Researcher: The target is the SCP2 domain-containing protein from a Gammaproteobacteria bacterium.

Target sequence: MNTLIERLNADDMLSRHGAYYTTQIAIVSGDDTTCFDIKEGKISRLDSESPDGGFSLIGSRDAWDRYCADVPPPEFNELGAMLGTGHVTVKGEMSVMQSNFMFVRRLVELWREDRIEVQRGHNK

Starting minibinder: MTLEEIAEKLEKLAEEIEQTGDSSKFVEYLKEQGITSPEKIKELIEMLKGEARDFAGLFLMQLKQQ

The predicted pose of the binder on its target:
Amino acid sequence: MNTLIERLNADDMLSRHGAYYTTQIAIVSGDDTTCFDIKEGKISRLDSESPDGGFSLIGSRDAWDRYCADVPPPEFNELGAMLGTGHVTVKGEMSVMQSNFMFVRRLVELWREDRIEVQRGHNK
Amino acid sequence: MTLEEIAEKLEKLAEEIEQTGDSSKFVEYLKEQGITSPEKIKELIEMLKGEARDFAGLFLMQLKQQ
């Protein structure tokens, strides 16, 4: 069973888009934060509740749960849709997020897949 | 062009842009078609799928911050 970090570092799309990307990214779902360190595309998990530099993608638990549903409703089925409609907001360096949105989008997609598998595997 | 036809073109454009990582052509096309109001872009978001919806959402976010 591969960990989320192992799957992120094995992903060809993240490797391709992230070769020169060095930042920190947090996904904030209500009170639950997953914070990543990215150094030239190599990803590790931080024990921090906020990035040091970089940015946070902030949403309610309900918003992220809808995004993680098997069939997400409209406005919740893509990160960009949630950003555009305000269900997810960016705190921090917006320009860093925008400079490599393809990396950010894929990172969040894999985070979503991990949460779905955890939910199905634990039936919780 | 109808909004539906524009949406179809945007989806094809998004597929081409995936390889480059540069979504600027997506925004340029919307501007060329005169689609720069938040209301119209939200309507497009409801019609679009995948990466095209992502790019439209990001553009809408940028417009709302002005």
């Amino acid at each position: 069973m591969n960990t989320l970090i192992e799957r992120l570092n094995a992903d060809d799309m993240l490797s391709r888009h992230g070769a020169y990307y060095t930042t920190q990214i947090a996904i904030v779902s209500g009170d639950d934060t997953t914070c990543f360190d990215i150094k030239e595309g190599k990803i590790s998990r931080l024990d921090s509740e906020s990035p040091d530099g970089g940015f946070s993608l902030i949403g309610s638990r309900d918003a992220w749960d809808r995004y993680c549903a098997d069939v997400p409703p409209p406005e919740f089925n893509e990160l960009g849709a949630m950003l555009g409609t305000g269900h997810v907001t960016v705190k921090g360096e917006m320009s860093v997020m925008q400079s490599n949105f393809m990396f950010v989008r894929r990172l969040v997609e894999l985070w979503r897949e991990d949460r779905i598998e955890v939910q199905r595997g634990h039936n919780k | 062009m109808t909004l539906e036809e524009i949406a179809e073109k945007l989806e094809k454009l998004a597929e081409e842009i995936e390889q480059t990582g540069d979504s600027s052509k997506f925004v340029e096309y919307l501007k060329e078609q005169g689609i720069t109001s938040p209301e119209k872009i939200k309507e497009l978001i409801e019609m679009l799928k995948g990466e095209a919806r992502d790019f439209a959402g990001l553009f809408l976010m940028q417009l709302k911050q002005q």

Modeller: Every structure and outcome here comes from computational prediction, and none from experiment.

Researcher: The first round tries F55E in the binder's fourth helix. What happens?

Modeller: It is predicted to be tolerated, scoring about level with the start. Neither version has a reliable placement on the target, so the swap from aromatic ring to acid can't be read in terms of contacts. The starting design remains the current lead.

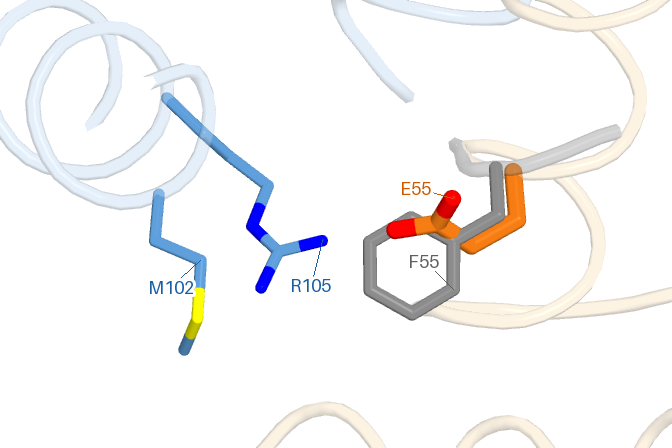
F55E near target M102 and R105, with the old side chain in gray, the new one in orange and target residues in blue. In every panel, a dashed line is a polar contact in that particular model; the text counts only contacts that most of the models share.

Researcher: What about G57L, in the same helix?

Modeller: Predicted affinity is lower. Leucine adds bulk where glycine has no side chain, but the binder's position is uncertain either way, so I can't point to a clash.

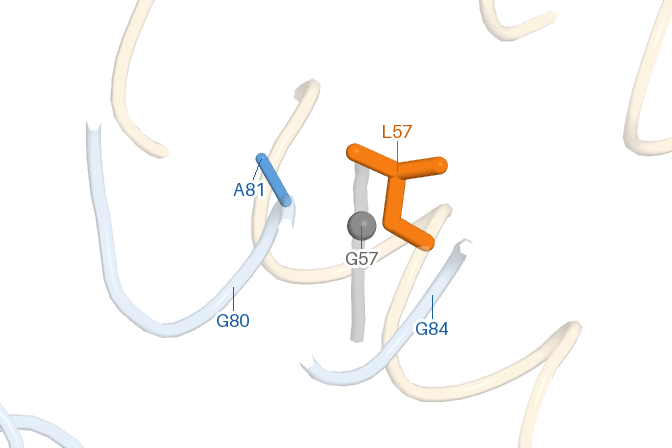
G57L with target G80, A81 and G84.

Researcher: And G50M, in the loop just before that helix?

Modeller: It scores below the start. Methionine may restrict a turn that relies on glycine's flexibility, though there is no trustworthy interface to check that against.

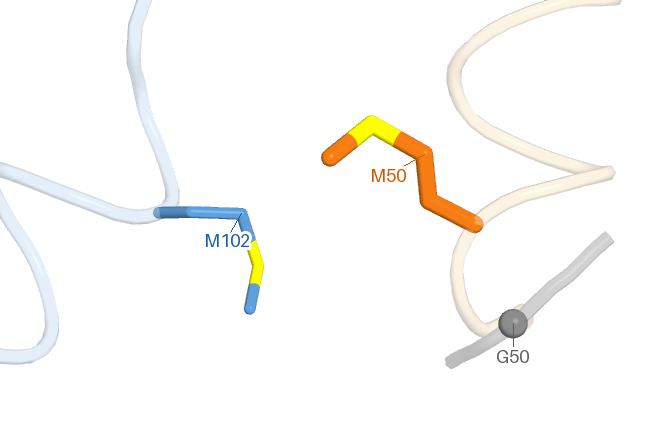
G50M near target M102, with the old binder laid onto the new pose.

Researcher: How does K64L fare, near the binder's C-terminus?

Modeller: It is expected to reduce affinity. Trading a charged side chain for a greasy one leaves the docking unresolved, and no contact accounts for the drop.

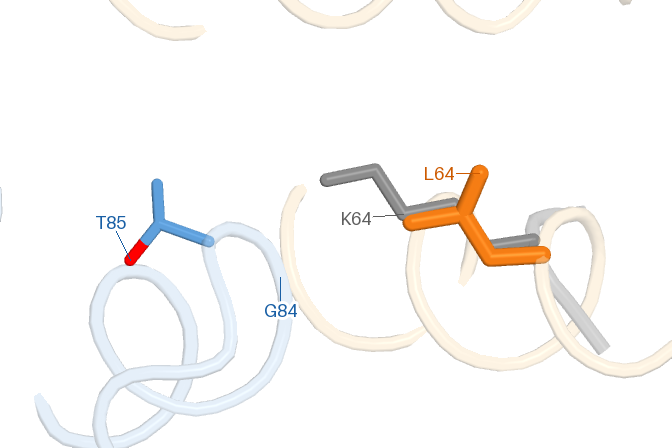
K64L with target G84 and T85.

Researcher: Suppose F55Q and L58A go in together.

Modeller: The pair is predicted to bind worse. Both remove hydrophobic surface from the fourth helix, which could matter, but the placement stays uncertain and their effects can't be separated.

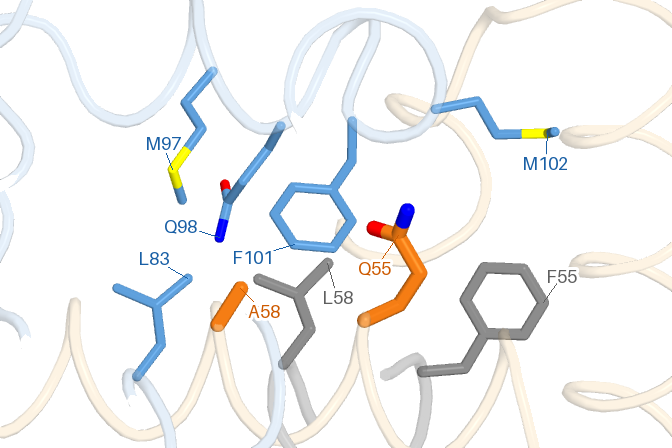
F55Q and L58A with target L83, M97, Q98, F101 and M102.

Researcher: What does L58F do?

Modeller: It is predicted to be advantageous, and it becomes the current lead. The binder now adopts a well-defined pose, with its F58 against target L83, M94, M97, Q98 and F101. These helical residues form a largely hydrophobic patch, which a broad, flat ring probably fills more fully than leucine can.

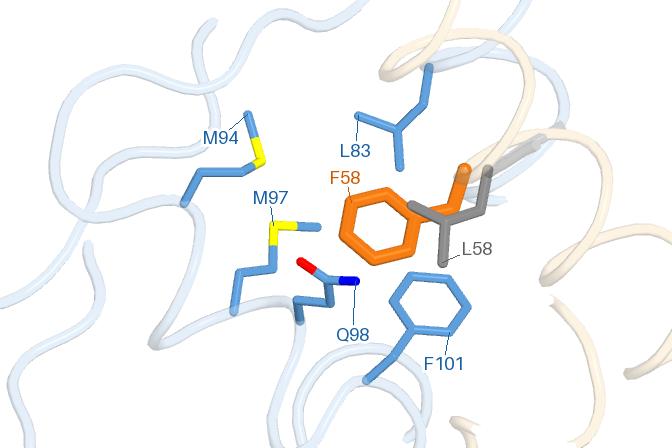
L58F with target L83, M94, M97, Q98 and F101.

Researcher: With F58 in place, what about L60H?

Modeller: Predicted affinity is far lower. Binder L60 rests on target G84, and with histidine the pose becomes unreliable. Glycine leaves the target's backbone exposed, and I infer that a nonpolar side chain covers that spot better than a polar ring.

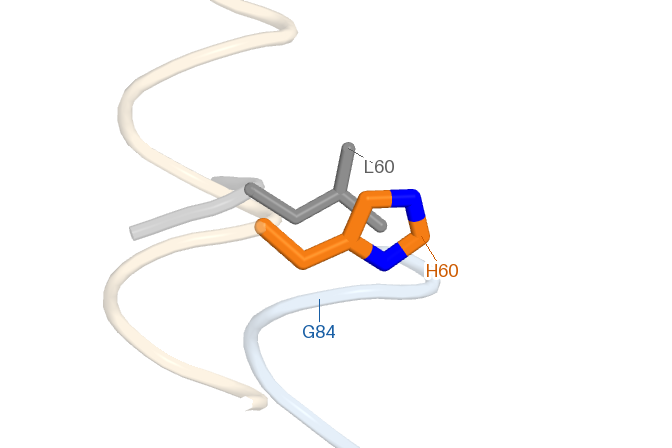
L60H with target G84.

Researcher: Next, E18L in the first helix, together with F58L.

Modeller: That scores below the current lead. Binder E18 makes a backbone hydrogen bond with target H17 and lies against target M102, while F58 occupies the hydrophobic patch. The variant has no settled pose. Returning to the starting leucine at 58 could explain this, so E18L can't be judged separately.

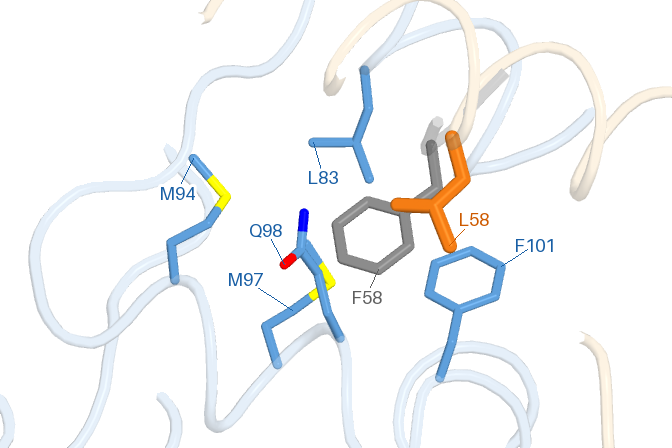
F58L with target L83, M94, M97, Q98 and F101.

Researcher: How does L60R do?

Modeller: It is predicted to be very damaging. Leucine's contact with target G84 gives way to an uncertain placement. Arginine and histidine differ greatly in shape but are both polar, suggesting a need for hydrophobic character here, whether for the interface or for the binder's own fold.

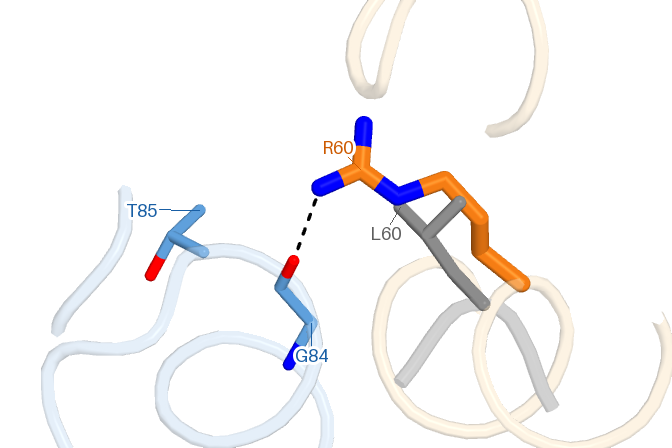
L60R with target G84 and T85.

Researcher: What about R53K, early in the fourth helix?

Modeller: It is expected to reduce affinity. Binder R53 lies against target E78, a loop residue, and forms a salt bridge with it. Lysine keeps the charge, yet the pose is no longer dependable. Arginine's longer reach and broader hydrogen-bonding group may be what count.

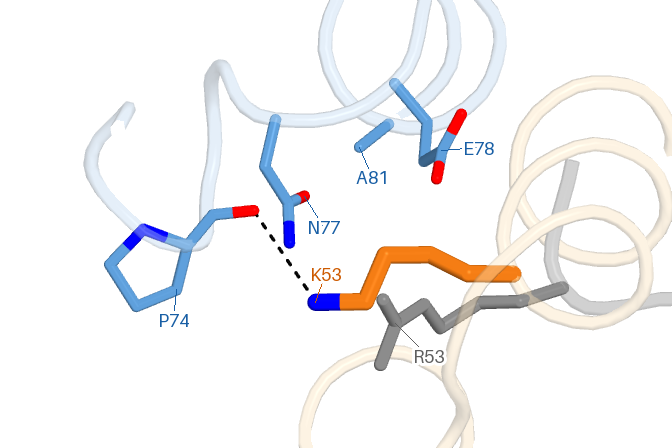
R53K with target P74, N77, E78 and A81.

Researcher: And F58W combined with Q65L?

Modeller: The combination is predicted to bind much worse, with no clear docking. Binder F58 is nestled in the hydrophobic patch, whereas Q65 only grazes target M94. Tryptophan may be too large for the patch, although this round doesn't isolate it.

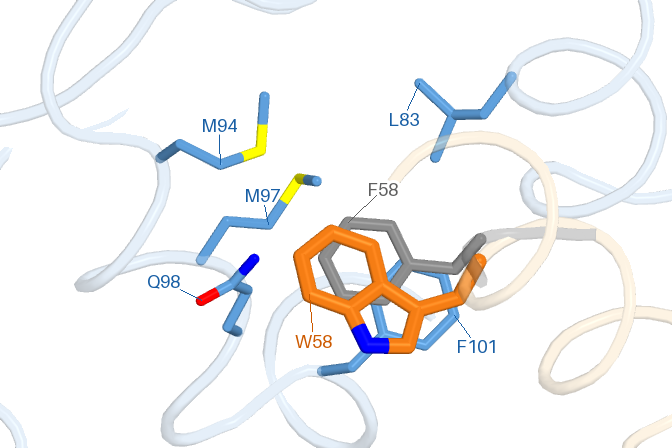
F58W with target L83, M94, M97, Q98 and F101.

Researcher: What happens with M61H, about a turn beyond F58?

Modeller: It scores far above the current lead and takes its place. Binder M61 touches target L83, V90 and M94. Histidine keeps those contacts, adds target T89, and hydrogen-bonds to the backbone of target V90. A strand's exposed backbone offers a polar partner that methionine can hardly use, so a ring that both packs and bonds plausibly fixes the helix in place.

Contacts change elsewhere too. In the binder's second helix, S23 gains a backbone-to-backbone hydrogen bond with target S99, F26 meets target M102, and V27 meets target Q98. Binder E18 and F55 lose their packing against M102.

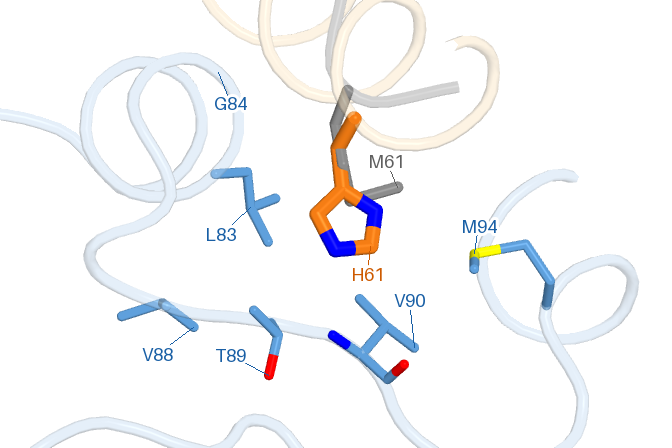
M61H with target L83, G84, V88, T89, V90 and M94.

Researcher: Building on F58 and H61, what about G21T, in the loop between the first two helices?

Modeller: It is expected to reduce affinity sharply. Binder G21 only brushes target H17, S99 and N100. Threonine packs against H17, but binder S23 loses its backbone bond to target S99, and binder V27 and F55 lose contact with target Q98. The branched side chain seems to gain a local contact by disturbing the neighbouring helix.

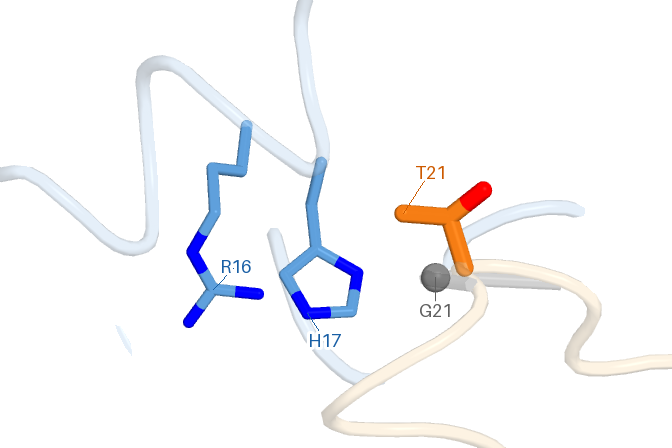
G21T with target R16 and H17.

Researcher: And G50S?

Modeller: Predicted affinity is much lower. Binder G50 makes only glancing contact with target E78 and R105, yet with serine the placement becomes doubtful. Methionine also scores lower here, so this loop may need a backbone shape that glycine adopts most easily.

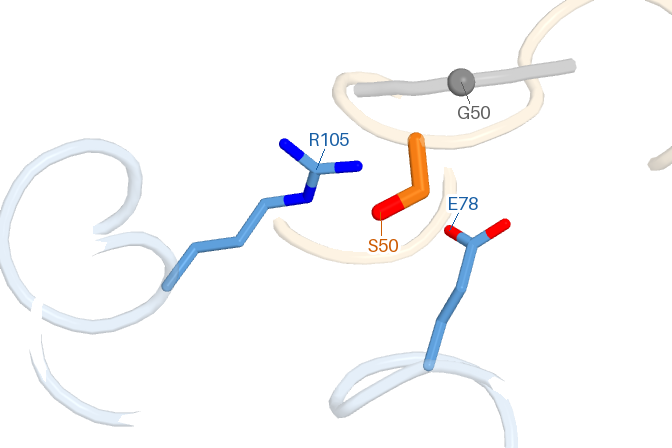
G50S near target E78 and R105, with the variant laid onto the earlier design's pose.

Researcher: How do D54P and F58Q fare as a pair?

Modeller: They are predicted to be highly damaging. Binder D54 forms a salt bridge with target R105 and a hydrogen bond to the backbone of target G80. It also packs against target G80, F101, R105 and E78, despite sharing E78's charge. Proline removes the acid and can distort a helix, while glutamine at 58 offers a polar group to the hydrophobic patch. Either could explain why no reliable pose remains.

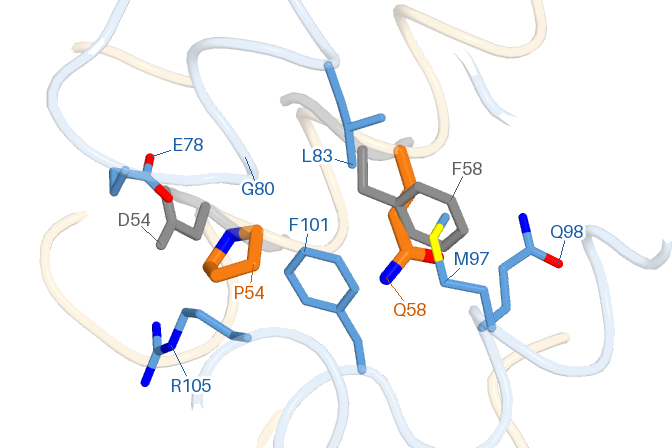
D54P and F58Q with target E78, G80, L83, M97, Q98, F101 and R105.

Researcher: What about Q62M with Q65N, at the end of the fourth helix?

Modeller: Together they are expected to enhance affinity, and both carry forward into the current lead. Binder Q62 touches target M94 and hydrogen-bonds to target Q98. Methionine gives up that bond and packs against both, plausibly extending the hydrophobic cover beside F58. Binder Q65 only skims M94, and N65 has no lasting target contact.

Meanwhile, binder S23 gains hydrogen bonds to the backbone of target Q98, S99 and N100, while binder D54 stops packing against target G80, and binder F55 against Q98. M62 looks the likelier contributor, but neither mutation is tried alone.

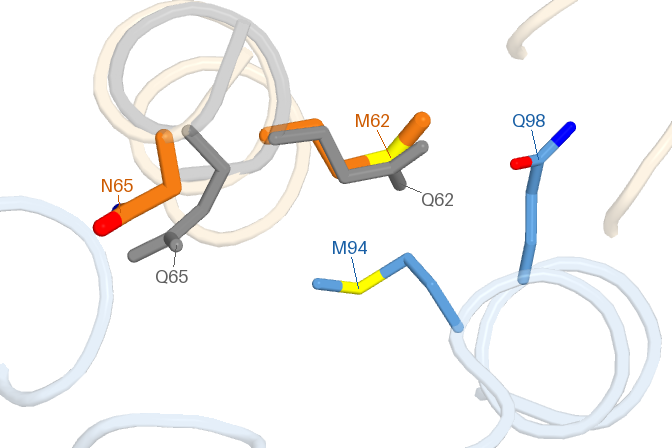
Q62M and Q65N with target M94 and Q98.

Researcher: What does E43S do, over in the third helix?

Modeller: It scores far below the current lead. Neither side chain makes steady contact with the target, yet the pose shifts. Binder L3 reaches target A81, and binder H61 gains packing on target M97 and a hydrogen bond to target Q98. Binder I17 leaves target M102, and binder E18 loses its backbone hydrogen bonds with target R16 and H17. Contacts at 43 don't explain this, though serine may weaken the helix.

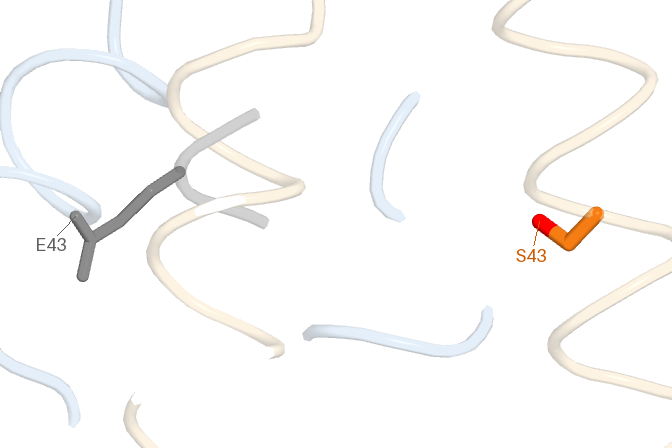
E43S, with the old binder laid onto the new pose and no target residue close enough to draw.

Researcher: Suppose I17R is paired with F58L.

Modeller: That variant is predicted to bind far worse and has no dependable pose. Binder I17 lies against target M102, a nonpolar partner that probably suits arginine poorly. Leucine at 58 also removes the ring from the hydrophobic patch, so the loss can't be assigned to either mutation alone.

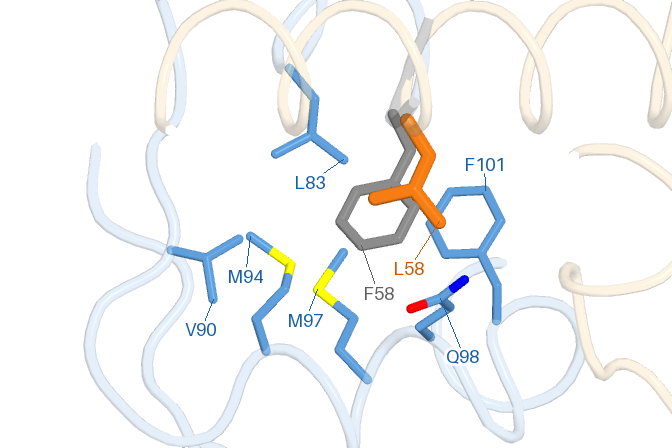
F58L with target L83, V90, M94, M97, Q98 and F101.

Researcher: And E39N, in the third helix?

Modeller: Predicted affinity falls steeply. Position 39 has no persistent target contact before or after, but the binder moves much as it does with E43S. Its F55 picks up target M102, and its H61 packs on target M97 and bonds to target Q98. Binder I17 loses M102, and binder E18 loses its backbone bonds with target R16 and H17. The cause may lie in the binder's own helix stability or charge, which these contacts can't show.

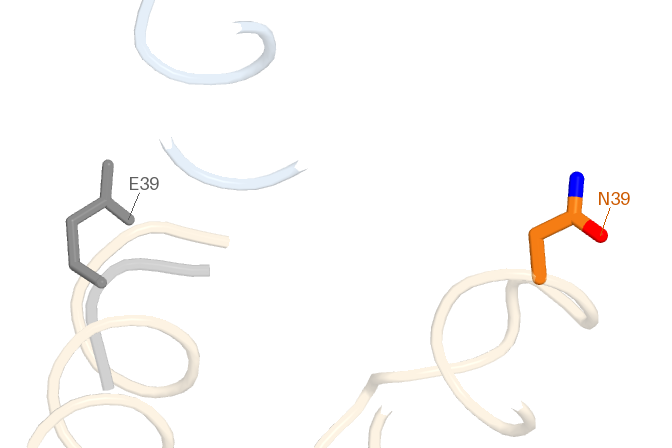
E39N, with the old binder laid onto the new pose and no target residue near enough to draw.

Researcher: Which design comes out best overall?

Modeller: The one carrying L58F, M61H, Q62M and Q65N. It has a confidently modelled interface and is predicted to bind far better than the start.

Final sequence: MTLEEIAEKLEKLAEEIEQTGDSSKFVEYLKEQGITSPEKIKELIEMLKGEARDFAGFFLHMLKNQ

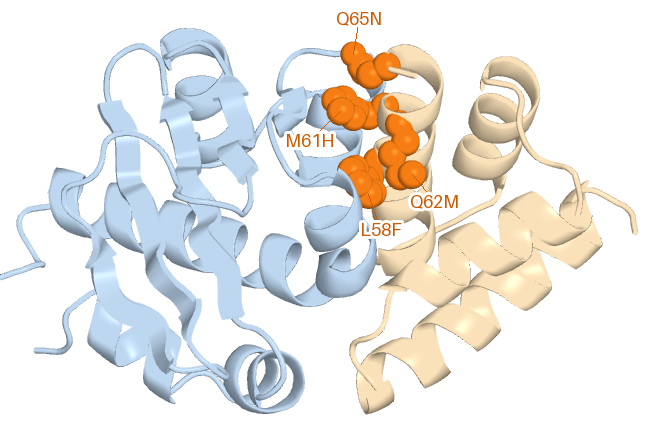
The whole final complex, with the target in pale blue, the binder in pale orange and the side chains that differ from the start as orange spheres.

Researcher: So what does this target want from a binder?

Modeller: The predictions favor a helix that lays phenylalanine at binder position 58 into the patch of target L83, M94, M97, Q98 and F101. Beside it, they favor histidine at 61, which packs while bonding to target V90's backbone, and leucine at 60 over target G84. Methionine at 62 appears to suit target M94 and Q98, though its evidence is shared with N65.

Around that core, the modelled interface uses polar groups. Binder D54 and E51 form salt bridges with target R105, and binder G57 and K64 hydrogen-bond to target G84's backbone. The small hydroxyl side chain of binder S23 bonds to the target backbone from Q98 to F101. Nonpolar binder residues complete the surface, with I17 and F26 on target M102, V27 on target Q98 and F55 on target F101.

The predictions also favor keeping the binder's glycines at 21, 50 and 57, arginine at 53, and glutamates at 39 and 43, even though those glutamates have no steady target contact. They argue against polar side chains at 60 and against replacing F58, although its larger and polar substitutes appear only alongside other mutations.